Nanobody edits against a Gluconobacter PARP-type domain protein

The target was a PARP-type domain-containing protein from Gluconobacter, and the sequence used may represent just one domain of it.

Target sequence: MGFYSEKLVTPRKRHLCDACLKFINPVETYLRAAGVSDGDFWSGAYHPDCREWEVKANREEHGYFSDDWTPLHELVTECDEVLNNAPKSVRDRFKPAGDPA

The binder was a nanobody (VHH) of 122 residues.

Starting sequence: QVQLVESGGGVVQAGGSLRLSCAASGSKWRIYASAWYRQAPGNVRRLVAAIAVATLKANYEDSVRGRFTISRDNAENTVSLQMNSLKPEDTAIYYCNVGTVNSRTGGYRQSWGQGTQVTVSS

Predicted starting complex, target first:
Amino acid sequence: MGFYSEKLVTPRKRHLCDACLKFINPVETYLRAAGVSDGDFWSGAYHPDCREWEVKANREEHGYFSDDWTPLHELVTECDEVLNNAPKSVRDRFKPAGDPA
Amino acid sequence: QVQLVESGGGVVQAGGSLRLSCAASGSKWRIYASAWYRQAPGNVRRLVAAIAVATLKANYEDSVRGRFTISRDNAENTVSLQMNSLKPEDTAIYYCNVGTVNSRTGGYRQSWGQGTQVTVSS
Repeated sequence: MGFYSEKLVTPRKRHLCDACLKFINPVETYLRAAGVSDGDFWSGAYHPDCREWEVKANREEHGYFSDDWTPLHELVTECDEVLNNAPKSVRDRFKPAGDPA
Repeated sequence: QVQLVESGGGVVQAGGSLRLSCAASGSKWRIYASAWYRQAPGNVRRLVAAIAVATLKANYEDSVRGRFTISRDNAENTVSLQMNSLKPEDTAIYYCNVGTVNSRTGGYRQSWGQGTQVTVSS
């Protein structure tokens, strides 16, 4: 049996998004999720859009074949559709800086 | 719980260099990222640099870009921070951080080293 909670937080300092590994800047609202799974406590911080997409992508990519959870920044390297179908705000975090195309 | 062993801190003159290292062992969950944070006296701990395990892509705080290089040896589970052109403003306790993920459940966890002091004198 496990527990899950999440809440939106407005930070005073920069954090790292656990899904995309890009910075969450001060005054950006971020999602803090926490829970207990198999007796183990866990906690993560995310851009809300990155977390939503990470959860959706893991369900669609792995939902009926595998129990393996893969962080979003890894999924986008393994499957082009994960990045291509992401919301624009999420896709923009994986673009190289200064690349117009 | 991950065990993190930091080394390489010390006192150097401005303009000098230091290399920090952090070796990780005993992780129950898969390490997906490593990072260095620092905390100057009277300030909160702030992110300096992070590196992804899968891609080895790095991100840097603006004030250290071009002077600091984070790198990771995935075979040895060791992350390093090469610090060049050090300034007195870089004086802080530097903390190693690893992010782990439970591949079965999707839970994330951060683990921290004890910190190593870096002091840059003029």

The site on the target spanned strands carrying L16, L21, F23, S37, D40, W42 and Y46, loops carrying D18, D38, W69 and P71, and helices carrying E54, H73, E74 and T77. It thus mixed greasy and aromatic surfaces with acidic side chains. Residues are numbered sequentially along each chain, without an antibody numbering scheme.

All structures and outcomes here were computed, not measured, and real binding may differ. Each round was made on the running best and compared with it.

Round 1. Y108H left the binder's predicted hold on the target much looser than that of the starting design. In CDR3, Y108 had rested against the target's D18, Y46 and P71, hydrogen-bonded to its E54 and W69, and paired backbone to backbone with its S43. With histidine, no reliable complex emerged. The shorter side chain probably could not span this pocket to its polar partners.

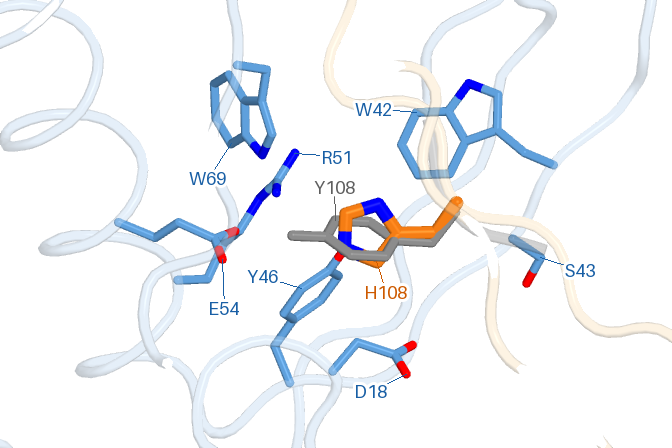
Y108H beside target D18, Y46, E54 and W69, with the old side chain gray, the new one orange and the target's residues blue. Each close-up shows one of several predicted models, with close polar atoms joined by dashes; the discussion ignores those that don't recur across predictions.

Round 2. W29R made the binder a far looser predicted partner. The CDR1 tryptophan had lain against the target's D40 and W42, and without it the binder found no convincing placement. An arginine might in principle have paired with D40, but this spot seemed to need the broad indole face more than a charge.

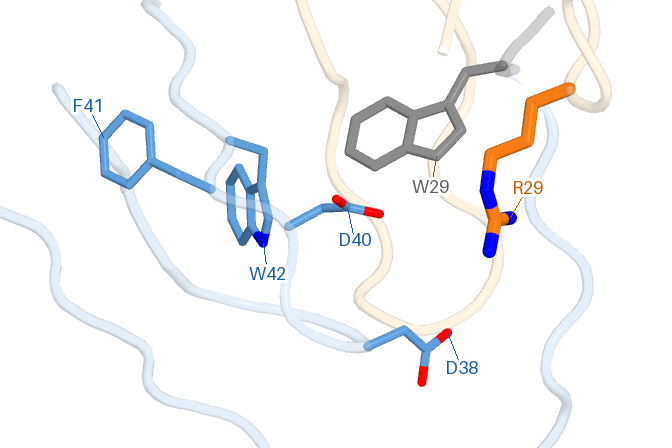
W29R near target D38, D40, F41 and W42.

Round 3. With R30T, computed target engagement was greatly reduced. R30, in CDR1, had formed a salt bridge with E74 on a target helix. Threonine is too short and lacks the charge to replace it, a likely reason for the setback, although the resulting complex was too uncertain to inspect.

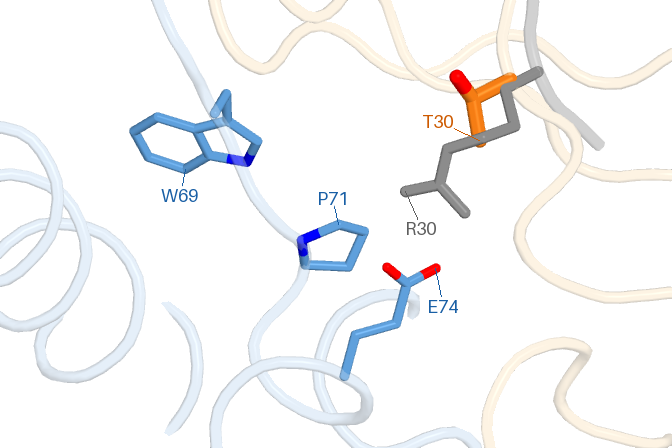
R30T with target W69, P71 and E74.

Round 4. Given G107S+Y108W in CDR3, predicted binding dropped sharply. The binder's G107 had only grazed the target's W42, whereas Y108 had filled the pocket described in round 1. No dependable binding mode remained. Tryptophan may have been too wide and rigid for that pocket, but the serine could also have contributed.

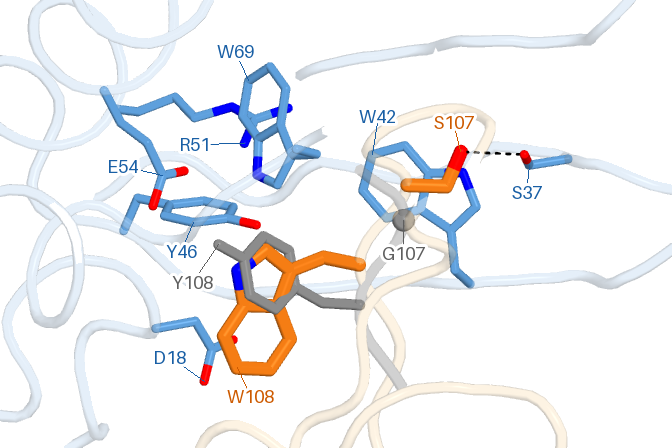
G107S+Y108W among target D18, S37, W42, Y46, E54 and W69.

Round 5. The model suggested that G99R left affinity higher than before. The CDR3 glycine had made no lasting contact, while the arginine lay along the target's L16 and formed a salt bridge with its D18. This looked like good use of empty space, with the aliphatic stem meeting a leucine and the charged tip meeting a carboxylate. The design with G99R became the running best.

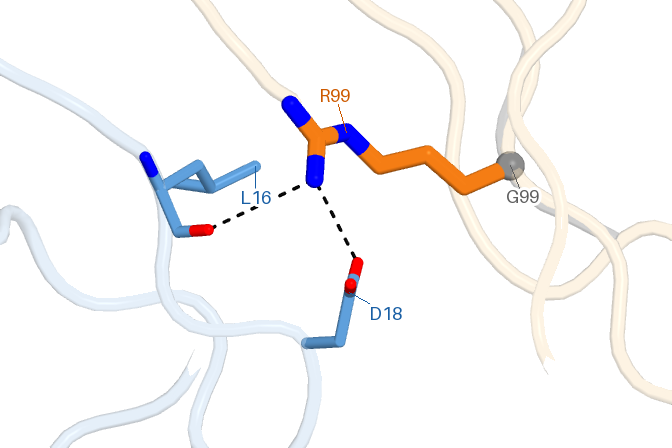
G99R next to target L16 and D18.

Round 6. Bearing V101W, the binder was expected to bind much less strongly. V101, in CDR3, had sat against the target's P71, and the tryptophan variant could not be placed with any certainty. Both residues are hydrophobic, so size was the likelier problem: a spot that fitted valine may have had no room for an indole.

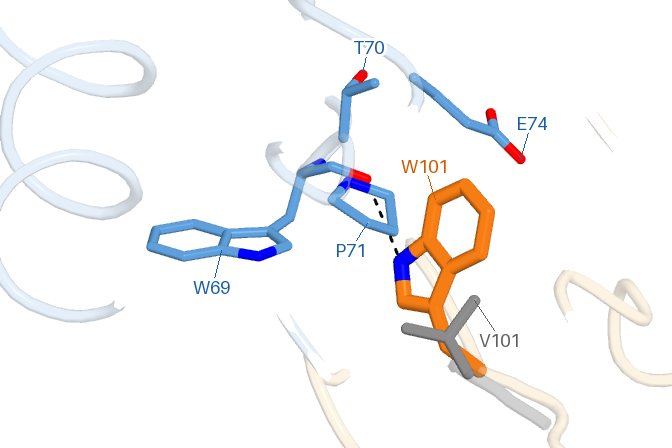
V101W near target W69, T70, P71 and E74.

Round 7. G107T loosened the predicted hold relative to the running best. The threonine pressed against the target's W42, which the glycine had merely brushed. Elsewhere in CDR3, however, T105 lost contact with the target's S37, and Y108 with its D18. A β-branched residue may have shifted the loop, costing more than the new contact returned.

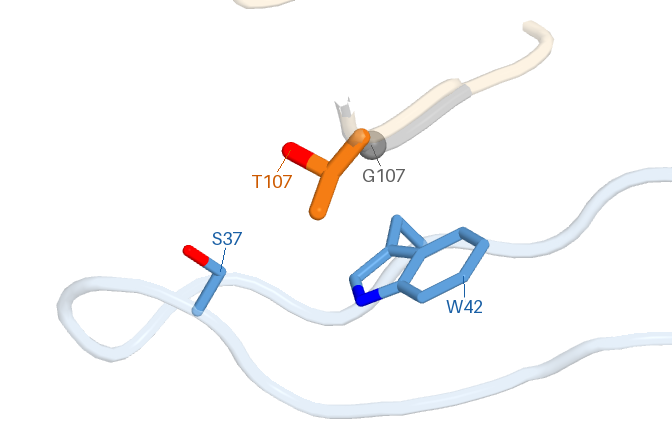
G107T beside target S37 and W42.

Round 8. With Y108R engineered in, the target was predicted to find the binder a tighter partner. Arginine kept the tyrosine's contacts with the target's D18, Y46 and P71 and the backbone pairing with S43. It gave up the target's W69, but met G44, hydrogen-bonded to the D18 backbone and replaced the hydrogen bond to E54 with a salt bridge, despite the like charge of R51 nearby. The binder's W29 and N102 also settled against the target's S37, with N102 hydrogen-bonding to D38. Set beside histidine and tryptophan, the result suggested a pocket suited to a long, fairly slender side chain with a hydrogen-bond donor at its tip. Y108R joined G99R in the running best.

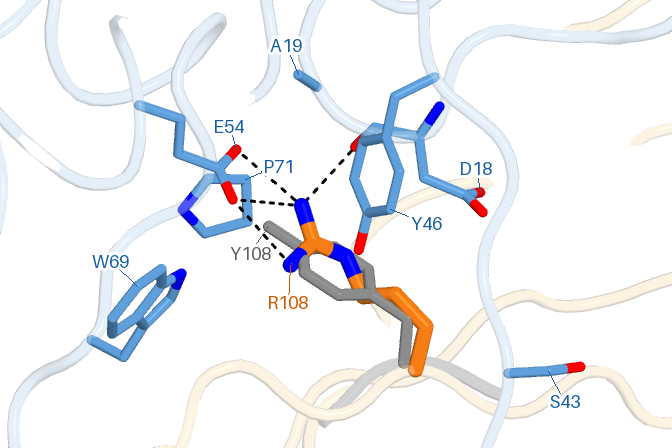
Y108R among target D18, S43, Y46, E54, W69 and P71.

Round 9. N102L reduced modelled engagement. The CDR3 asparagine had touched the target's S37 and hydrogen-bonded to its D38, whereas leucine did neither and only skimmed W69. The binder's W29 also came away from the target's S37, and its R109 from W42. Leucine is similar in size, so the missing amide was the probable cause at this polar edge.

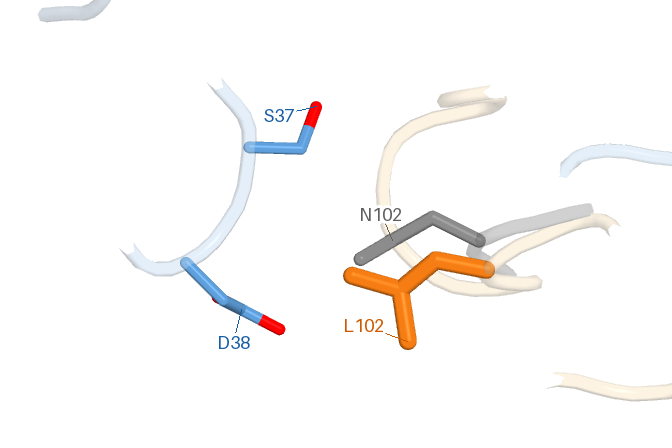
N102L with target S37 and D38.

Round 10. Predicted binding fell steeply with Y32R+K57R. In CDR1, Y32 had hydrogen-bonded to the target's D18 and lain against L21, P71 and H73. Of these, the arginine kept only P71, and it formed a salt bridge with E74 while the binder's R30 lost its own, suggesting competition for one carboxylate. In CDR2, K57 had sat near the like-charged target K22, and its replacement only brushed the target's C-terminal stretch. The binder's T55 and N59 gained contacts with target T77 and K22, but framework R45 lost its backbone hydrogen bond to target K13. Neither edit could be blamed alone.

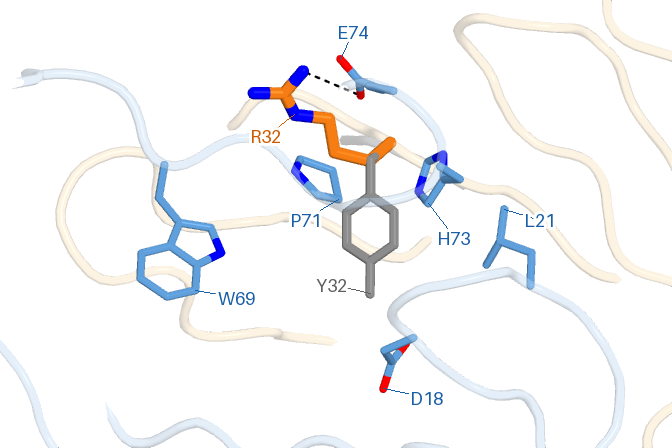
Y32R near target D18, L21, P71, H73 and E74.

Round 11. The model put affinity far lower after G106M. This CDR3 glycine had been in only light contact with the target's Y46, R51 and W69. Methionine leaned on W69, and the binder's R108 gained a hydrogen bond to target Y46. However, the binder's N102 lost the target's S37 and D38, and its R45 lost the bond to K13. The loop may have depended on glycine's small size or backbone freedom here.

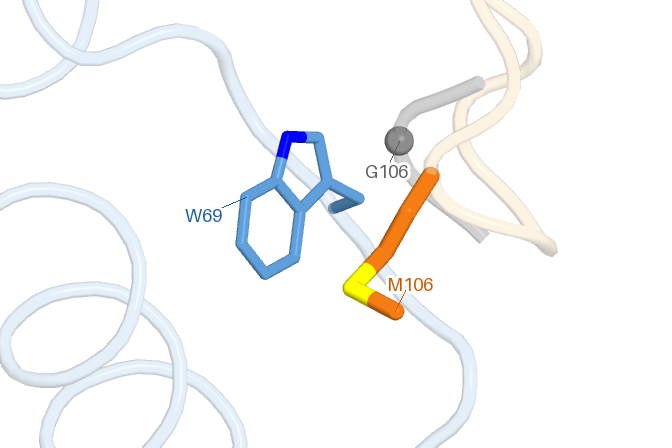
G106M beside target W69.

Round 12. Carrying A52D+G107I, the binder was predicted to bind far more weakly. A52, in CDR2, had been at the margin of the target's L21 and H73, and G107 at the margin of its S37 and W42. The variant yielded no trustworthy complex. A carboxylate beside a leucine on an acidic surface could have been costly, as could another β-branched residue at 107, but the pair did not separate these explanations.

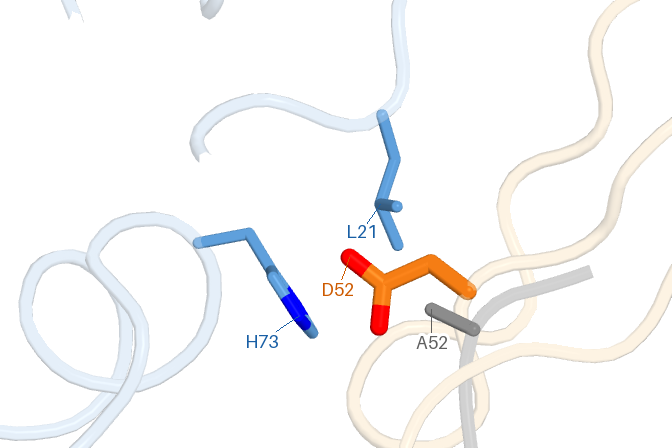
A52D near target L21 and H73.

Round 13. G107E left the computed hold about as it was. Unlike the glycine, glutamate hydrogen-bonded to the target's S37 and W42 and lay against the W42 ring. In exchange, the binder's W29 lost contact with target S37 and D40, and its N102 with S37. Position 107 could therefore accept a side chain, perhaps more easily without β-branching, but gains and losses appeared to cancel. The running best kept its glycine.

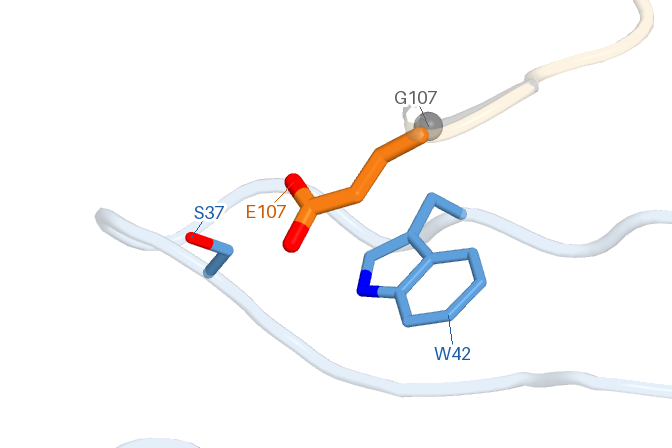
G107E with target S37 and W42.

Round 14. R30L+Y32F, both in CDR1, made for a much looser predicted partner. Leucine lost the salt bridge to the target's E74 and found no stable contact in its place. Phenylalanine stayed against the target's L21, P71 and H73 and touched D18, but had no hydroxyl to hydrogen-bond with it. The binder's R109 traded target W42 for D40. The lost salt bridge fitted round 3, although the share due to each edit remained unknown.

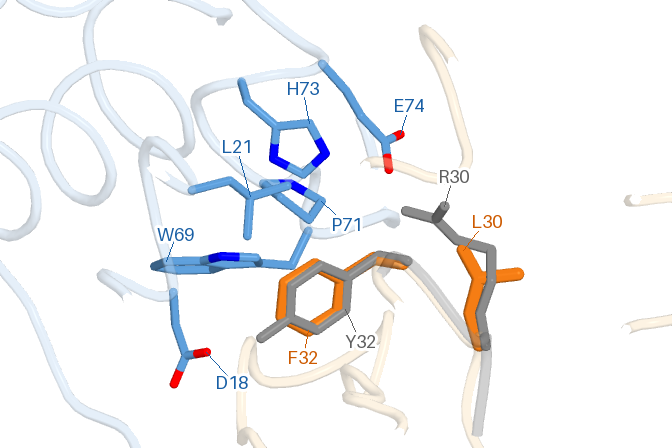
R30L+Y32F among target D18, L21, P71, H73 and E74.

Round 15. With T55N, expected engagement was comparable to the running best. The CDR2 threonine had scarcely reached the target's T77, and asparagine made a hydrogen bond to it, while the binder's Y32 lost contact with target L21. A hydrogen bond at the rim may gain little over bonding to water. The edit was not kept.

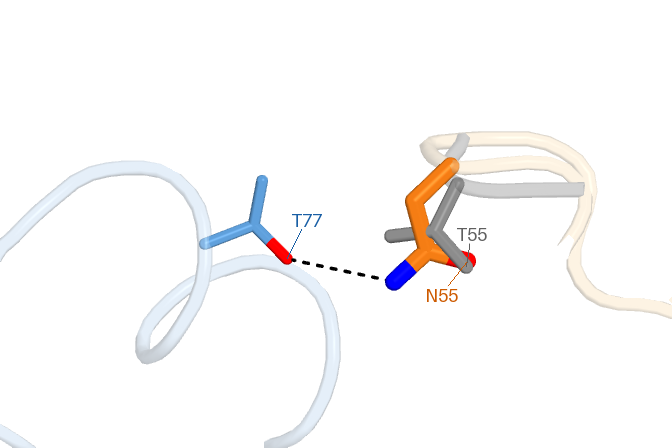
T55N next to target T77.

Round 16. Given R30V, modelled binding dropped. Valine made no persistent contact, so the salt bridge to the target's E74 was gone, and the binder's R109 also slipped off target W42. The contacts did not explain why valine cost less than threonine had on the starting design. Still, every replacement of R30 had accompanied a loss, pointing to a need for reach and positive charge.

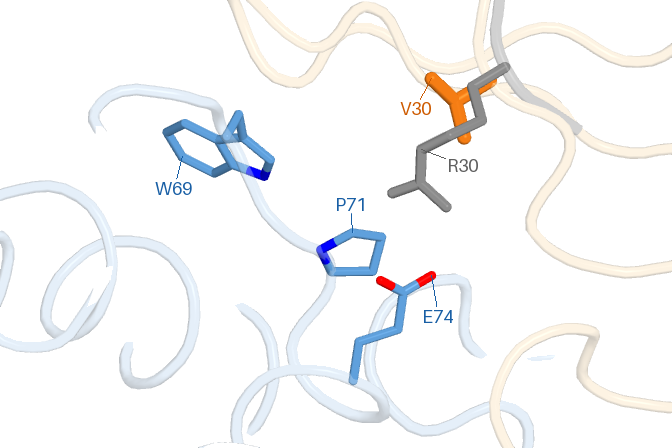
R30V with target W69, P71 and E74.

Round 17. The model suggested that Y32N+A52S raised affinity. In CDR1, asparagine gave up the tyrosine's contacts with the target's D18 and L21, but stayed against P71 and H73 and hydrogen-bonded to H73. In CDR2, serine turned the alanine's glancing approach into close contact and a hydrogen bond with the same histidine. The binder's T55 met target T77, its N59 gained a hydrogen bond to K22 while leaving F23, and its R109 touched D40 but lost a salt bridge to it. Small, neutral polar groups seemed to suit H73, though the credit belonged to the pair. Both edits were carried forward.

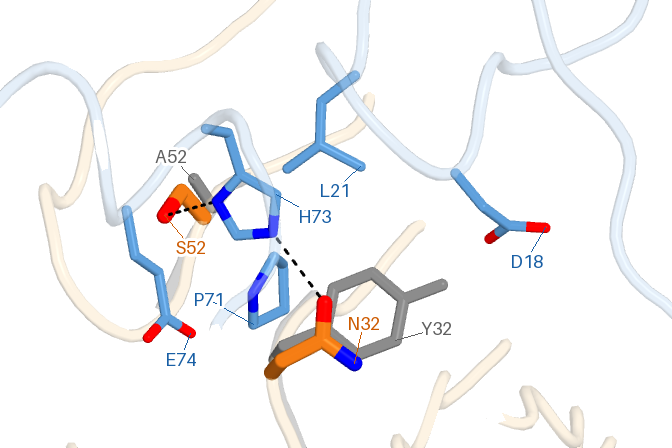
Y32N+A52S among target D18, L21, P71, H73 and E74.

The best design overall was Y32N+A52S+G99R+Y108R. Its predicted binding was far better than that of the start, and its interface was modelled with confidence.

Final sequence: QVQLVESGGGVVQAGGSLRLSCAASGSKWRINASAWYRQAPGNVRRLVAAISVATLKANYEDSVRGRFTISRDNAENTVSLQMNSLKPEDTAIYYCNVRTVNSRTGGRRQSWGQGTQVTVSS

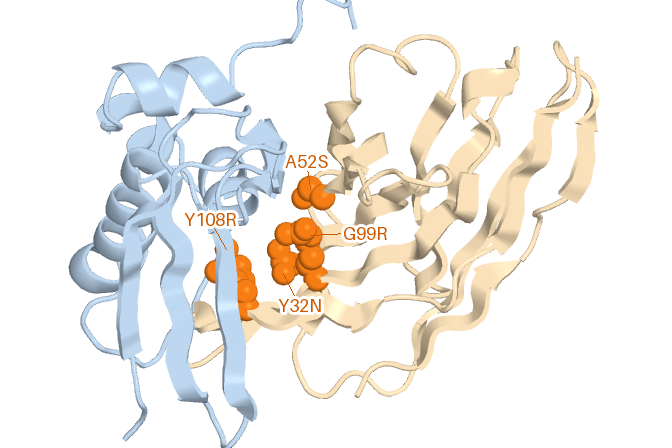
The whole final complex, with the target pale blue, the binder pale orange and the side chains that differ from the start as orange spheres.

For this target, the predictions favored long, positively charged side chains placed to reach particular carboxylates: binder R30 to target E74, R99 to D18 and R108 to E54. They also favored the broad ring of binder W29 against target W42, a compact V101 against P71, and the amide of N102 beside S37 and D38. Around the target's H73, they preferred the small polar pair N32 and S52. The binder's K28 and R104 paired with target D40 and D38, and its A33, L47 and A50 covered the greasy strip of L16, L21 and F23, though these positions were never varied.

The predictions argued against adding arginine indiscriminately, as at binder position 29 or in the 32 and 57 pair. They also disfavored losing R30, histidine at 108, bulk at 101 or 106, leucine at 102 and threonine at 107. New contacts at 55 and 107 brought no predicted benefit, so an added contact was best judged together with what it displaced.